Q: How can a binder cover exposed hydrophobic side chains while accommodating the lysines and glutamates around them? That is the problem at this largely helical site on a PilT domain-containing protein from the TACK group.

Target sequence: MRLIDTSVLIEDVKKGVYEEGAISSITLIEVLRGIAPEKRVMVKELLEKSYELKSLDNEAILKYCELYDALKEKENLIRDADLLIASVAIAKNLELMTKDKDFERQKDLGLKLKLEK

Starting nanobody: EVQLVESGGGLVQPGGSLRLSCAASGFLSFFELLSWVRQAPGKGLEWVADISNRWGSEYYVDSVKGRFTISRDNAKKSLYLQMNSLRAEDTAVYYCARRNILDIDDGNFDHRGQGTLVTVSS

Folding the sequences together gives this model.
């Protein structure tokens, strides 16, 4: 099972393409904030039926802080949303599917990565 | 490609009932909703109800909740709208439509049928 990042999810849904997988709560937030407020509950429910939701749990929270420190020390920080998604992937031992090459910065920190072209 | 054809409109008294049908032939993608929308005389399009393609989840505008029921028969490839306790303000041309769950803009019902007229009058 792979963790699907936000840009891949949006593209797949718009194209009507479905593969079984997981999404993080961060990805769900990113998608829902782009939806009209009165439709957010409906879209949230449909996405939760389509994908397994991986919440930001205690292990992911601590992993985020670990990754943040390591990347800050190297002056190599990425967006907070991406770092949170990577933290969920690492904490849950899931391969992250993304088109964003910025995630390669975390491969030596434990991130399993599938880059989509 | 989905082709949409509505039927079942007509004249009905207030408090009455009517059942609309939509023949929804063709293939729908995983993330599509089938919808009923309506256009009252001189007004814009108003969303009425959705049913999700894969799971059959139903969603209604507040003004019809408890009075209207959206349903689907996959074997007949048909979408239905059971309308009960009809009111004069329900008078409109009713369309069935398809939409992607992420493409929910106001008035974005471009893939819809020709419509069927419902008139609620004494």
């Amino acid at each position: 099972m792979r963790l699907i990042d936000t840009s891949v999810l949006i593209e797949d849904v718009k194209k009507g393409v479905y593969e079984e997988g997981a999404i993080s709560s961060i990805t769900l937030i990113e998608v829902l904030r782009g939806i009209a407020p009165e439709k957010r509950v409906m879209v949230k429910e449909l996405l939760e039926k389509s994908y397994e939701l991986k919440s930001l749990d205690n292990e992911a929270i601590l992993k985020y802080c670990e990754l943040y420190d390591a990347l800050k020390e190297k002056e190599n920080l990425i967006r907070d949303a991406d770092l949170l998604i990577a933290s969920v992937a690492i904490a849950k031992n899931l391969e992250l599917m993304t088109k964003d090459k910025d995630f390669e910065r975390q491969k030596d920190l434990g991130l399993k990565l599938k880059l989509e072209k | 490609e989905v082709q949409l054809v509505e039927s079942g409109g007509g004249l009905v008294q207030p408090g009455g009932s009517l059942r609309l049908s939509c023949a929804a032939s063709g293939f729908l993608s995983f993330f599509e909703l089938l919808s009923w929308v309506r256009q009252a005389p001189g007004k814009g399009l108003e969303w009425v109800a959705d049913i999700s393609n894969r799971w059959g989840s139903e969603y209604y505008v507040d003004s019809v909740k408890g009075r209207f029921t959206i349903s689907r028969d996959n074997a007949k490839k048909s979408l239905y709208l059971q309308m009960n306790s009809l009111r004069a303000e329900d008078t409109a041309v009713y369309y069935c439509a398809r939409r992607n769950i992420l493409d929910i803009d106001d008035g974005n019902f471009d893939h819809r049928g020709q419509g069927t007229l419902v008139t609620v009058s004494s």

Numbering runs sequentially along each chain, with no antibody scheme. Where do things stand?

A: All structures and outcomes here are model-based predictions, untested by experiment. The binder's CDR1 meets the target around Y18, CDR2 lies along the target helix bearing M42, L46 and K49, and CDR3 reaches target V13 and K39. Each design is made from, and compared with, the best so far, called the reference.

Q: What does F30→Y/W55→G do to the nanobody?

A: It gives a poorer predicted binder. In the reference, binder F30 rests against target Y18, and binder W55 covers target L46 and K49. The variant cannot be placed reliably, so its contacts are unknown. Glycine removes a broad aromatic surface, a plausible cost, though this design does not separate the swaps.

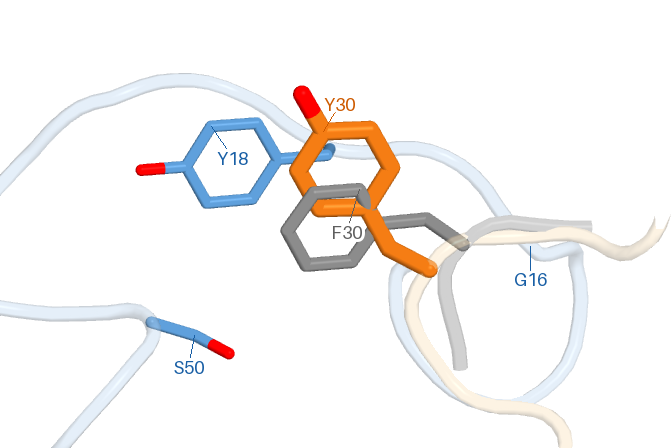
F30→Y near target G16, Y18 and S50, with the old side chain gray, the new one orange and target residues blue. Throughout, dashed lines are the polar contacts of just the one model drawn; only those that persist from model to model count as bonds in the text.

Q: What about F31→M/D106→T?

A: Predicted binding is far weaker. Binder F31 in CDR1 nestles among target V13, G16, Y18, S50 and Y51, while binder D106 in CDR3 sits near the like-charged target E38. No dependable pose emerges. Replacing the rigid ring with flexible methionine may cost more than removing the repulsion returns.

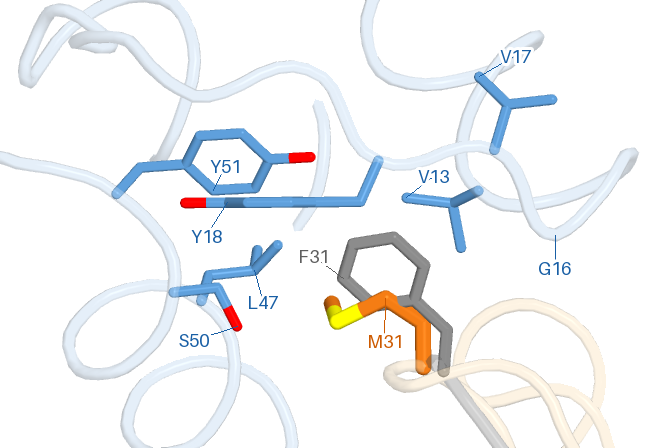
F31→M among target V13, Y18, S50 and Y51.

Q: And F30→Y/I104→T?

A: This is a better predicted binder and becomes the reference. Binder Y30 keeps the contact with target Y18. In CDR3, T104 touches target K39 as isoleucine does, and adds target I35. A smaller, partly polar side chain may suit that charged edge, but either swap could supply the gain.

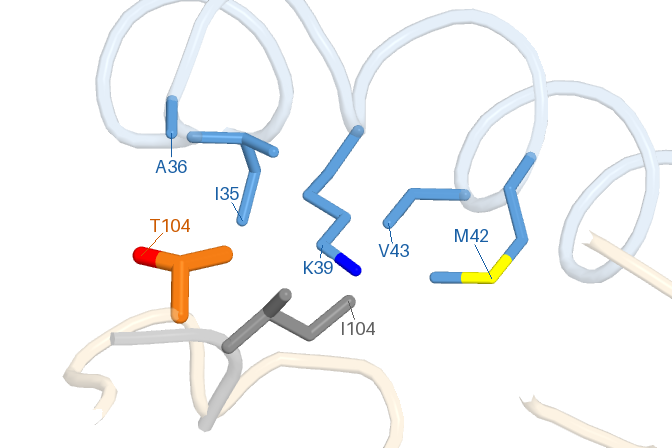
I104→T beside target I35, A36 and K39.

Q: How does W55→Y/S57→V fare?

A: It is inferior by the score. Binder Y55 still covers target L46 and K49 and adds a hydrogen bond to the K49 backbone. Valine at binder 57 trades serine's hydrogen bond to target K49 for packing against E45 and K49. Elsewhere, binder D50 and I101 gain contacts while F31 and N100 lose some, leaving no clear cause.

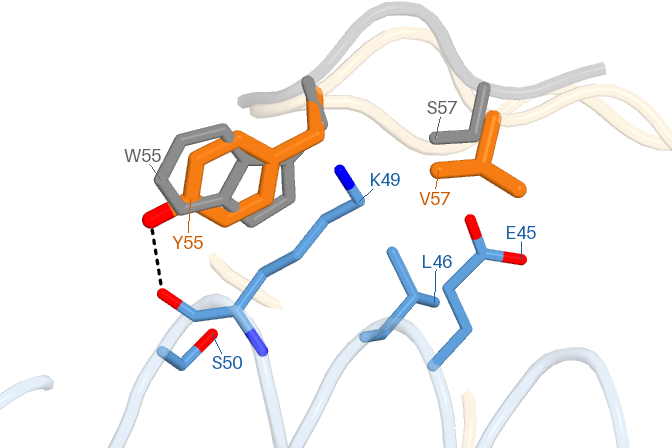
W55→Y/S57→V beside target E45, L46 and K49.

Q: What comes of Y30→V/F31→L/L33→I?

A: The design is predicted to bind far more weakly. In the reference, binder Y30 and F31 both meet target Y18, and binder L33 meets target M42. The variant has no trustworthy placement. Branched aliphatic chains may be poor substitutes for flat rings here.

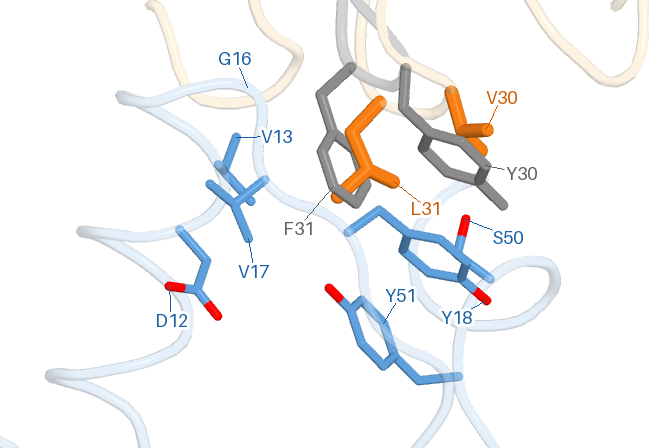
Y30→V/F31→L near target V13, Y18 and Y51.

Q: And S29→G/Y30→P/D50→N?

A: Predicted binding is much weaker. Binder S29 and Y30 normally touch target G16 and Y18 respectively, and binder D50 forms a salt bridge with target K39. The new pose is uncertain, but asparagine lacks the charge for that bridge, and glycine and proline could reshape CDR1.

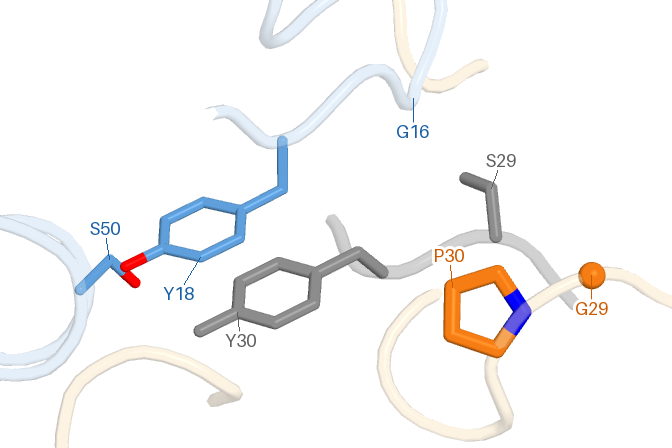
S29→G/Y30→P laid onto the reference pose, near target G16, Y18 and S50.

Q: What happens with S52→T/S57→V in CDR2?

A: It is a poorer predicted binder. Binder S52 touches target L46, whereas T52 finds no consistent partner. Binder V57 only grazes target K49, giving up serine's hydrogen bond. Target S50 gains a hydrogen bond from binder Y30 but loses contact with binder F31. In this setting, the added methyl groups seem to find little to cover.

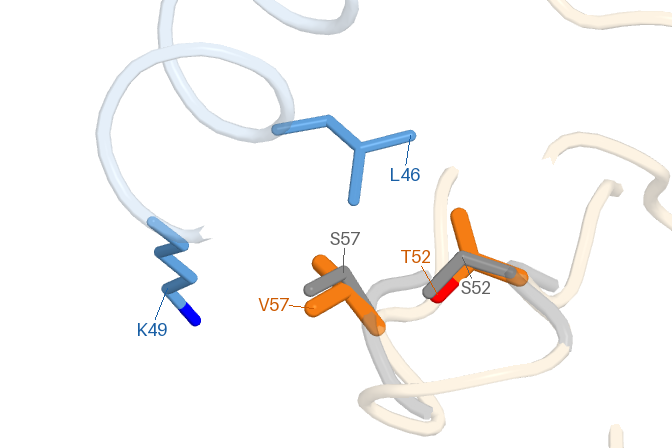
S52→T/S57→V beside target L46 and K49.

Q: How about S52→R/I101→L?

A: That design is far inferior by the score. Binder S52 and the CDR3 residue I101 both meet target L46, and I101 also meets target V13. The variant's contacts cannot be assigned. Arginine may crowd a nonpolar spot with bulk and charge, and leucine's different branching may fit less well.

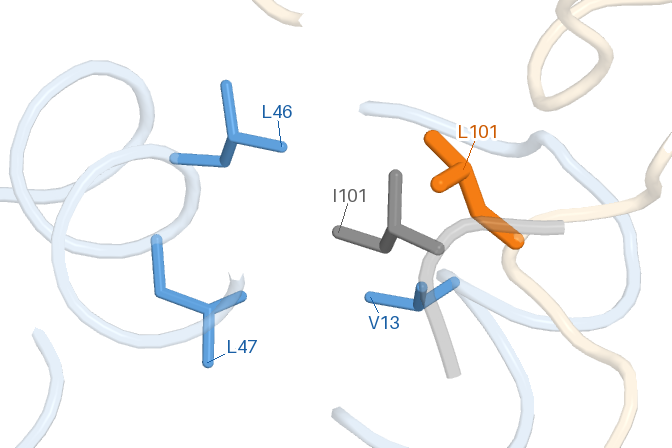
I101→L laid onto the reference pose, near target V13, L46 and L47.

Q: And Y59→H/I101→L?

A: Predicted binding is again far weaker. In the reference, binder Y59 lies against target M42 and hydrogen-bonds to target E45, which the shorter histidine might not reach. No reliable pose is available to check. Suspicion also falls on the repeated I101→L, though it is not isolated.

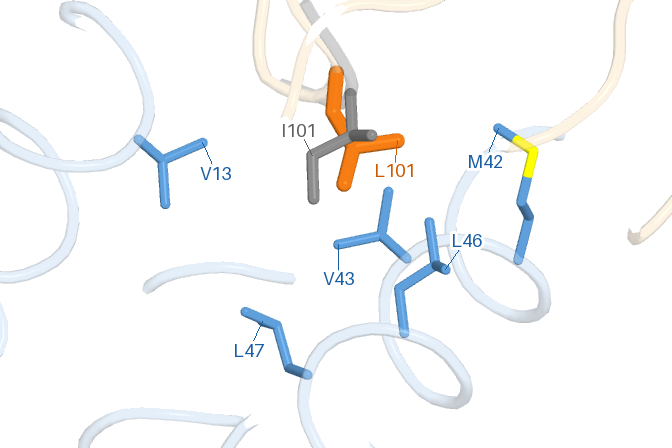
I101→L among target V13, V43, L46 and L47.

Q: What does Y30→H/S57→G give?

A: A much poorer predicted binder. Binder H30 retains the contact with target Y18, but G57 has no lasting contact in place of serine's hydrogen bond to target K49. Binder F31, W47 and S52 also lose target S50, K39 and L46 respectively. Glycine may loosen CDR2, although histidine could contribute too.

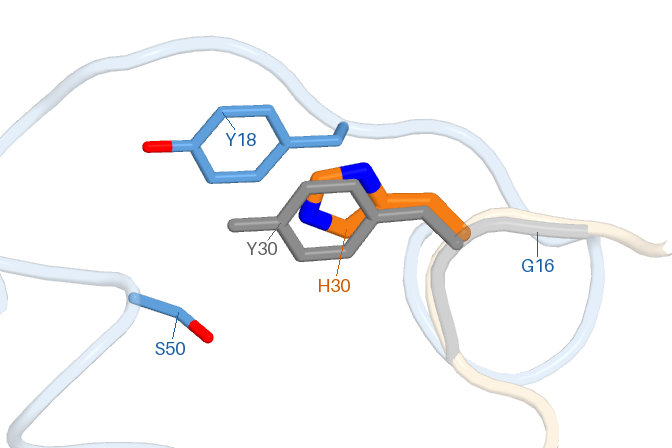
Y30→H beside target G16, Y18 and S50.

Q: What about Y59→F/L102→Y/T104→I?

A: It is predicted to bind much more weakly. Phenylalanine lacks the hydroxyl that binder Y59 offers target E45. Tyrosine may be too bulky where binder L102 meets target I10 and V13, and isoleucine undoes the earlier swap beside target I35 and K39. With the pose unresolved, the cause stays open.

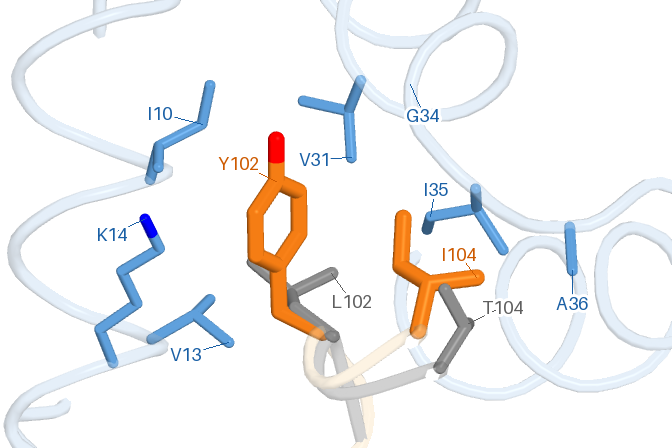
L102→Y/T104→I near target I10, V13, K14 and I35.

Q: And Y30→L/W55→D?

A: By the score, it is far inferior. The binder gives up the ring against target Y18 and the ring over target L46 and K49, and no convincing placement results. Aspartate could in principle pair with the lysine, but it probably covers the neighboring leucine poorly.

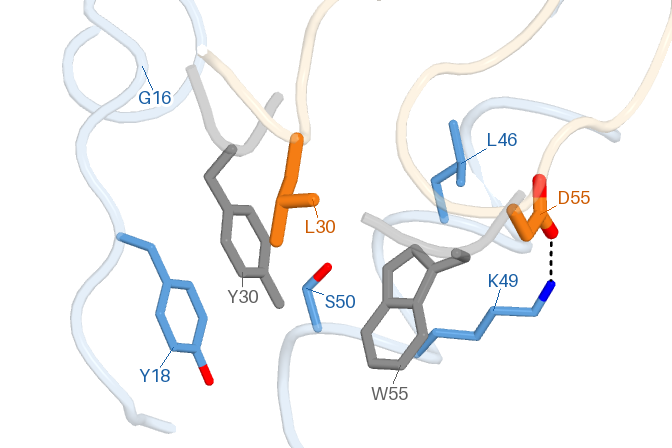
Y30→L/W55→D near target Y18, L46 and K49.

Q: How does S52→T/S57→V/R99→S turn out?

A: Predicted binding is stronger, and all three swaps enter the reference. Binder T52 reaches target M42 as well as L46, and binder V57 leaves target K49 to settle against M42, E45 and L46. Binder R99 in CDR3 holds a positive charge near target K39, whereas S99 makes no persistent contact. Binder Y30 gains a hydrogen bond to target S50, while binder Y59 loses its bond to target E45 and meets E38.

Since S52→T/S57→V alone is inferior to the same reference, R99→S makes the difference here. Relieving the repulsion plausibly lets CDR2 seat against the helix.

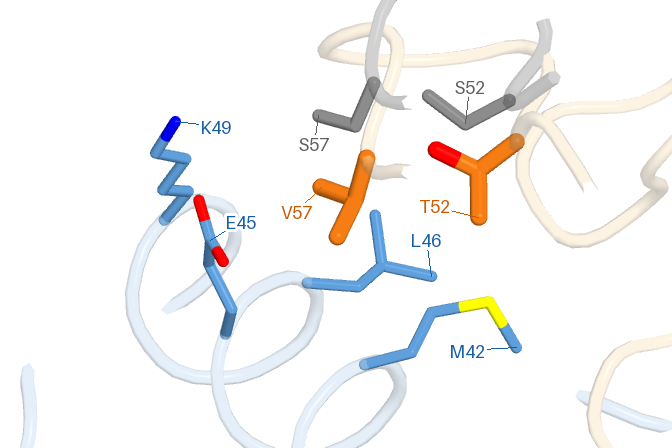
S52→T/S57→V beside target M42, E45, L46 and K49.

Q: What follows from S29→N/Y30→N/D105→P?

A: A far poorer predicted binder. Binder N29 keeps serine's contact with target G16, and P105 meets target A36 more fully than aspartate does. But binder N30 merely brushes target Y18 and L46, whereas tyrosine lies against Y18 and hydrogen-bonds to target S50. That loss is a likely contributor.

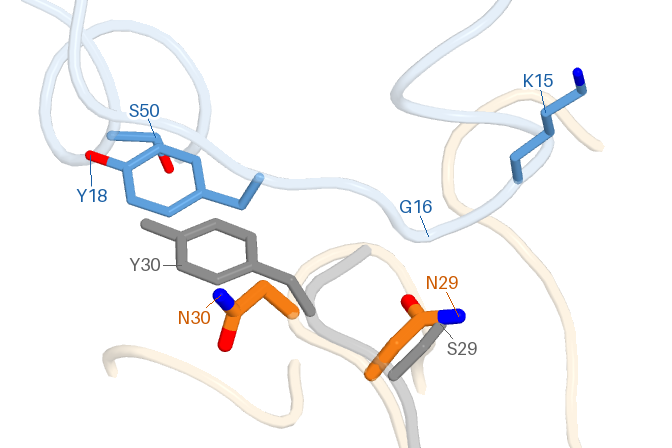
S29→N/Y30→N near target G16, Y18 and S50.

Q: And W55→Y/D105→K?

A: This design is predicted to bind more tightly and becomes the reference. Binder Y55 gives up tryptophan's contact with target L46, stays against target K49 and hydrogen-bonds to its backbone. Binder K105 only skims target G34 and A36, much as aspartate skims A36. The hydrogen bond may help, but it also appears in the inferior W55→Y/S57→V design, so the surrounding residues or the charge reversal may matter.

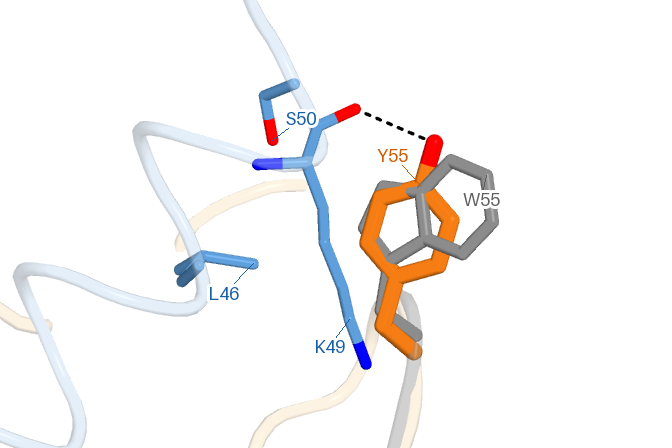
W55→Y beside target L46, K49 and S50.

Q: What does Y30→M/F31→W do?

A: Predicted binding becomes far weaker. Binder W31 keeps phenylalanine's partners, adds target G16, L46, L47 and S50, and hydrogen-bonds to the backbone of target V17. Binder M30 still meets target Y18 but loses S50. Wider contact is no guarantee of better fit: tryptophan may crowd the site, or losing tyrosine may outweigh its gains.

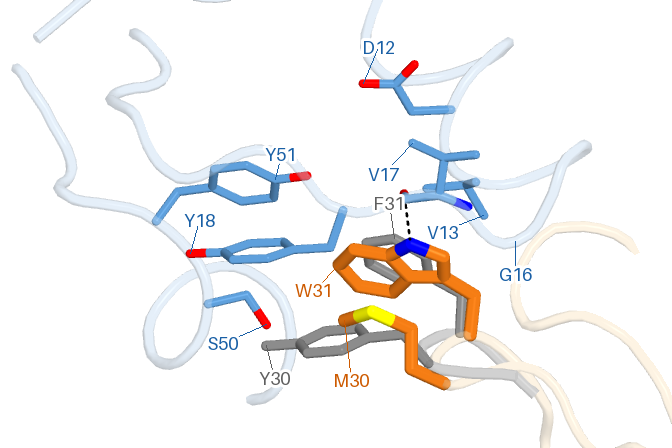
Y30→M/F31→W among target V13, V17, Y18, S50 and Y51.

Q: How about Y30→L/E58→D?

A: It is a much poorer predicted binder. Binder L30 makes only glancing contact with target G16 and Y18 and cannot keep the hydrogen bond to target S50. Either acid at binder 58 hardly reaches target M42. Other contacts shift both ways, but the missing tyrosine seems the likelier cause.

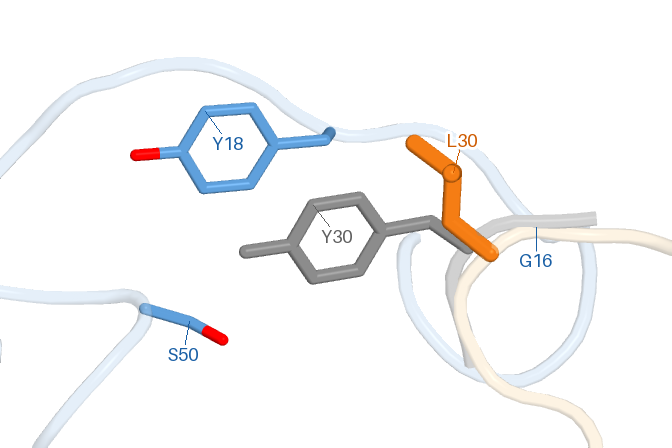
Y30→L beside target G16, Y18 and S50.

Q: And T52→M/I101→M?

A: The result is far inferior by the score. Binder M52 keeps target L46 but loses M42, while binder M101 keeps target V13 and L46 and exchanges V43 for L47. Binder N100 and L102 gain contacts, but binder Y30 loses target S50 and binder V57 loses target M42. Longer, flexible chains may unsettle a fit that compact, beta-branched ones support.

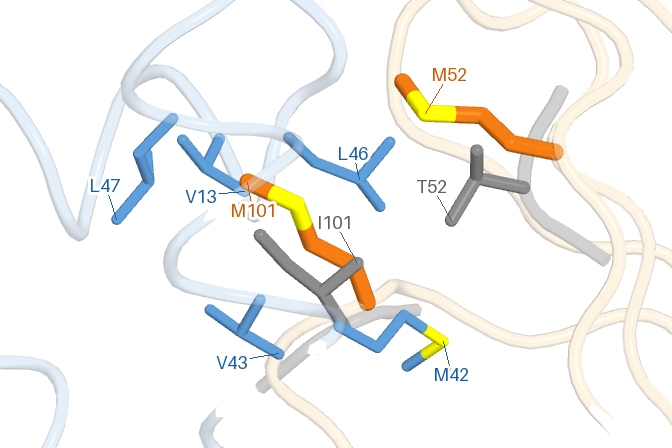
T52→M/I101→M among target V13, M42, V43, L46 and L47.

Q: What about Y30→V/Y59→E/I101→L?

A: It is predicted to bind far more weakly. In the reference, binder Y30 meets target Y18 and S50, binder Y59 lies along target E38, K39 and M42, and binder I101 touches target V13, V43 and L46. The variant cannot be positioned with confidence. It loses two rings, and its glutamate may be repelled by target E38.

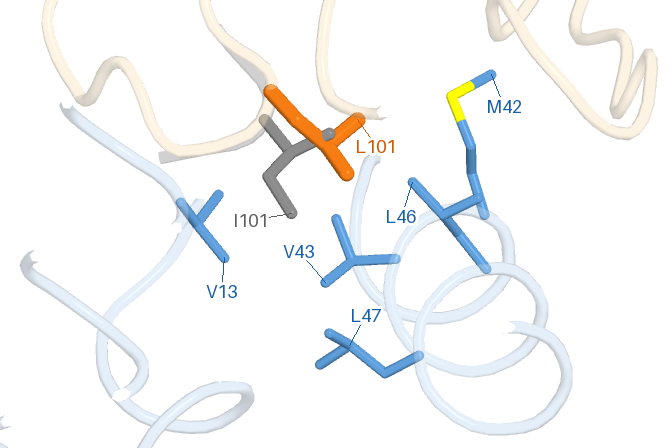
I101→L near target V13, M42, V43 and L46.

Q: Which design is best overall?

A: The one carrying F30→Y/S52→T/W55→Y/S57→V/R99→S/I104→T/D105→K. It is a far better predicted binder than the start, with a confidently modelled interface.

Its sequence: EVQLVESGGGLVQPGGSLRLSCAASGFLSYFELLSWVRQAPGKGLEWVADITNRYGVEYYVDSVKGRFTISRDNAKKSLYLQMNSLRAEDTAVYYCARSNILDTKDGNFDHRGQGTLVTVSS

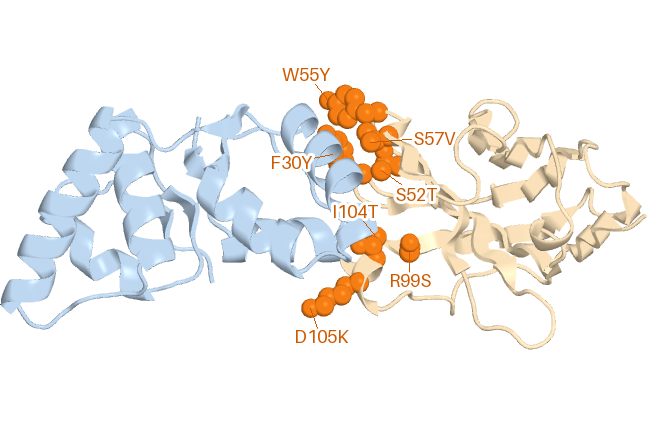
The whole final complex, with the target pale blue, the binder pale orange and side chains that differ from the start as orange spheres.

Q: What does this target want from a binder?

A: The predictions favor aromatic rings in CDR1 around target Y18: tyrosine at binder 30, which also hydrogen-bonds to target S50, and phenylalanine at binder 31, against target V13 and Y51. Over the nonpolar patch of target V13, M42, V43 and L46, they favor compact, branched binder residues: T52, V57, I101 and L102. Binder Y55 and N100 add hydrogen bonds to the target backbone at K49 and V13 respectively.

Around target K39, they favor a salt bridge from binder D50, contact from Y59, T104 and framework W47, and neutral serine over arginine at binder 99. That preference is the only one isolated by a direct comparison, and T52 and V57 appear in a superior design only alongside it.

The predictions argue against stripping the rings from binder 30, 31 or 55, enlarging 31 or 102, putting long chains at 52, or replacing D50, Y59 or I101. These warnings come from combined swaps, so each is a pattern rather than a verdict on a single residue.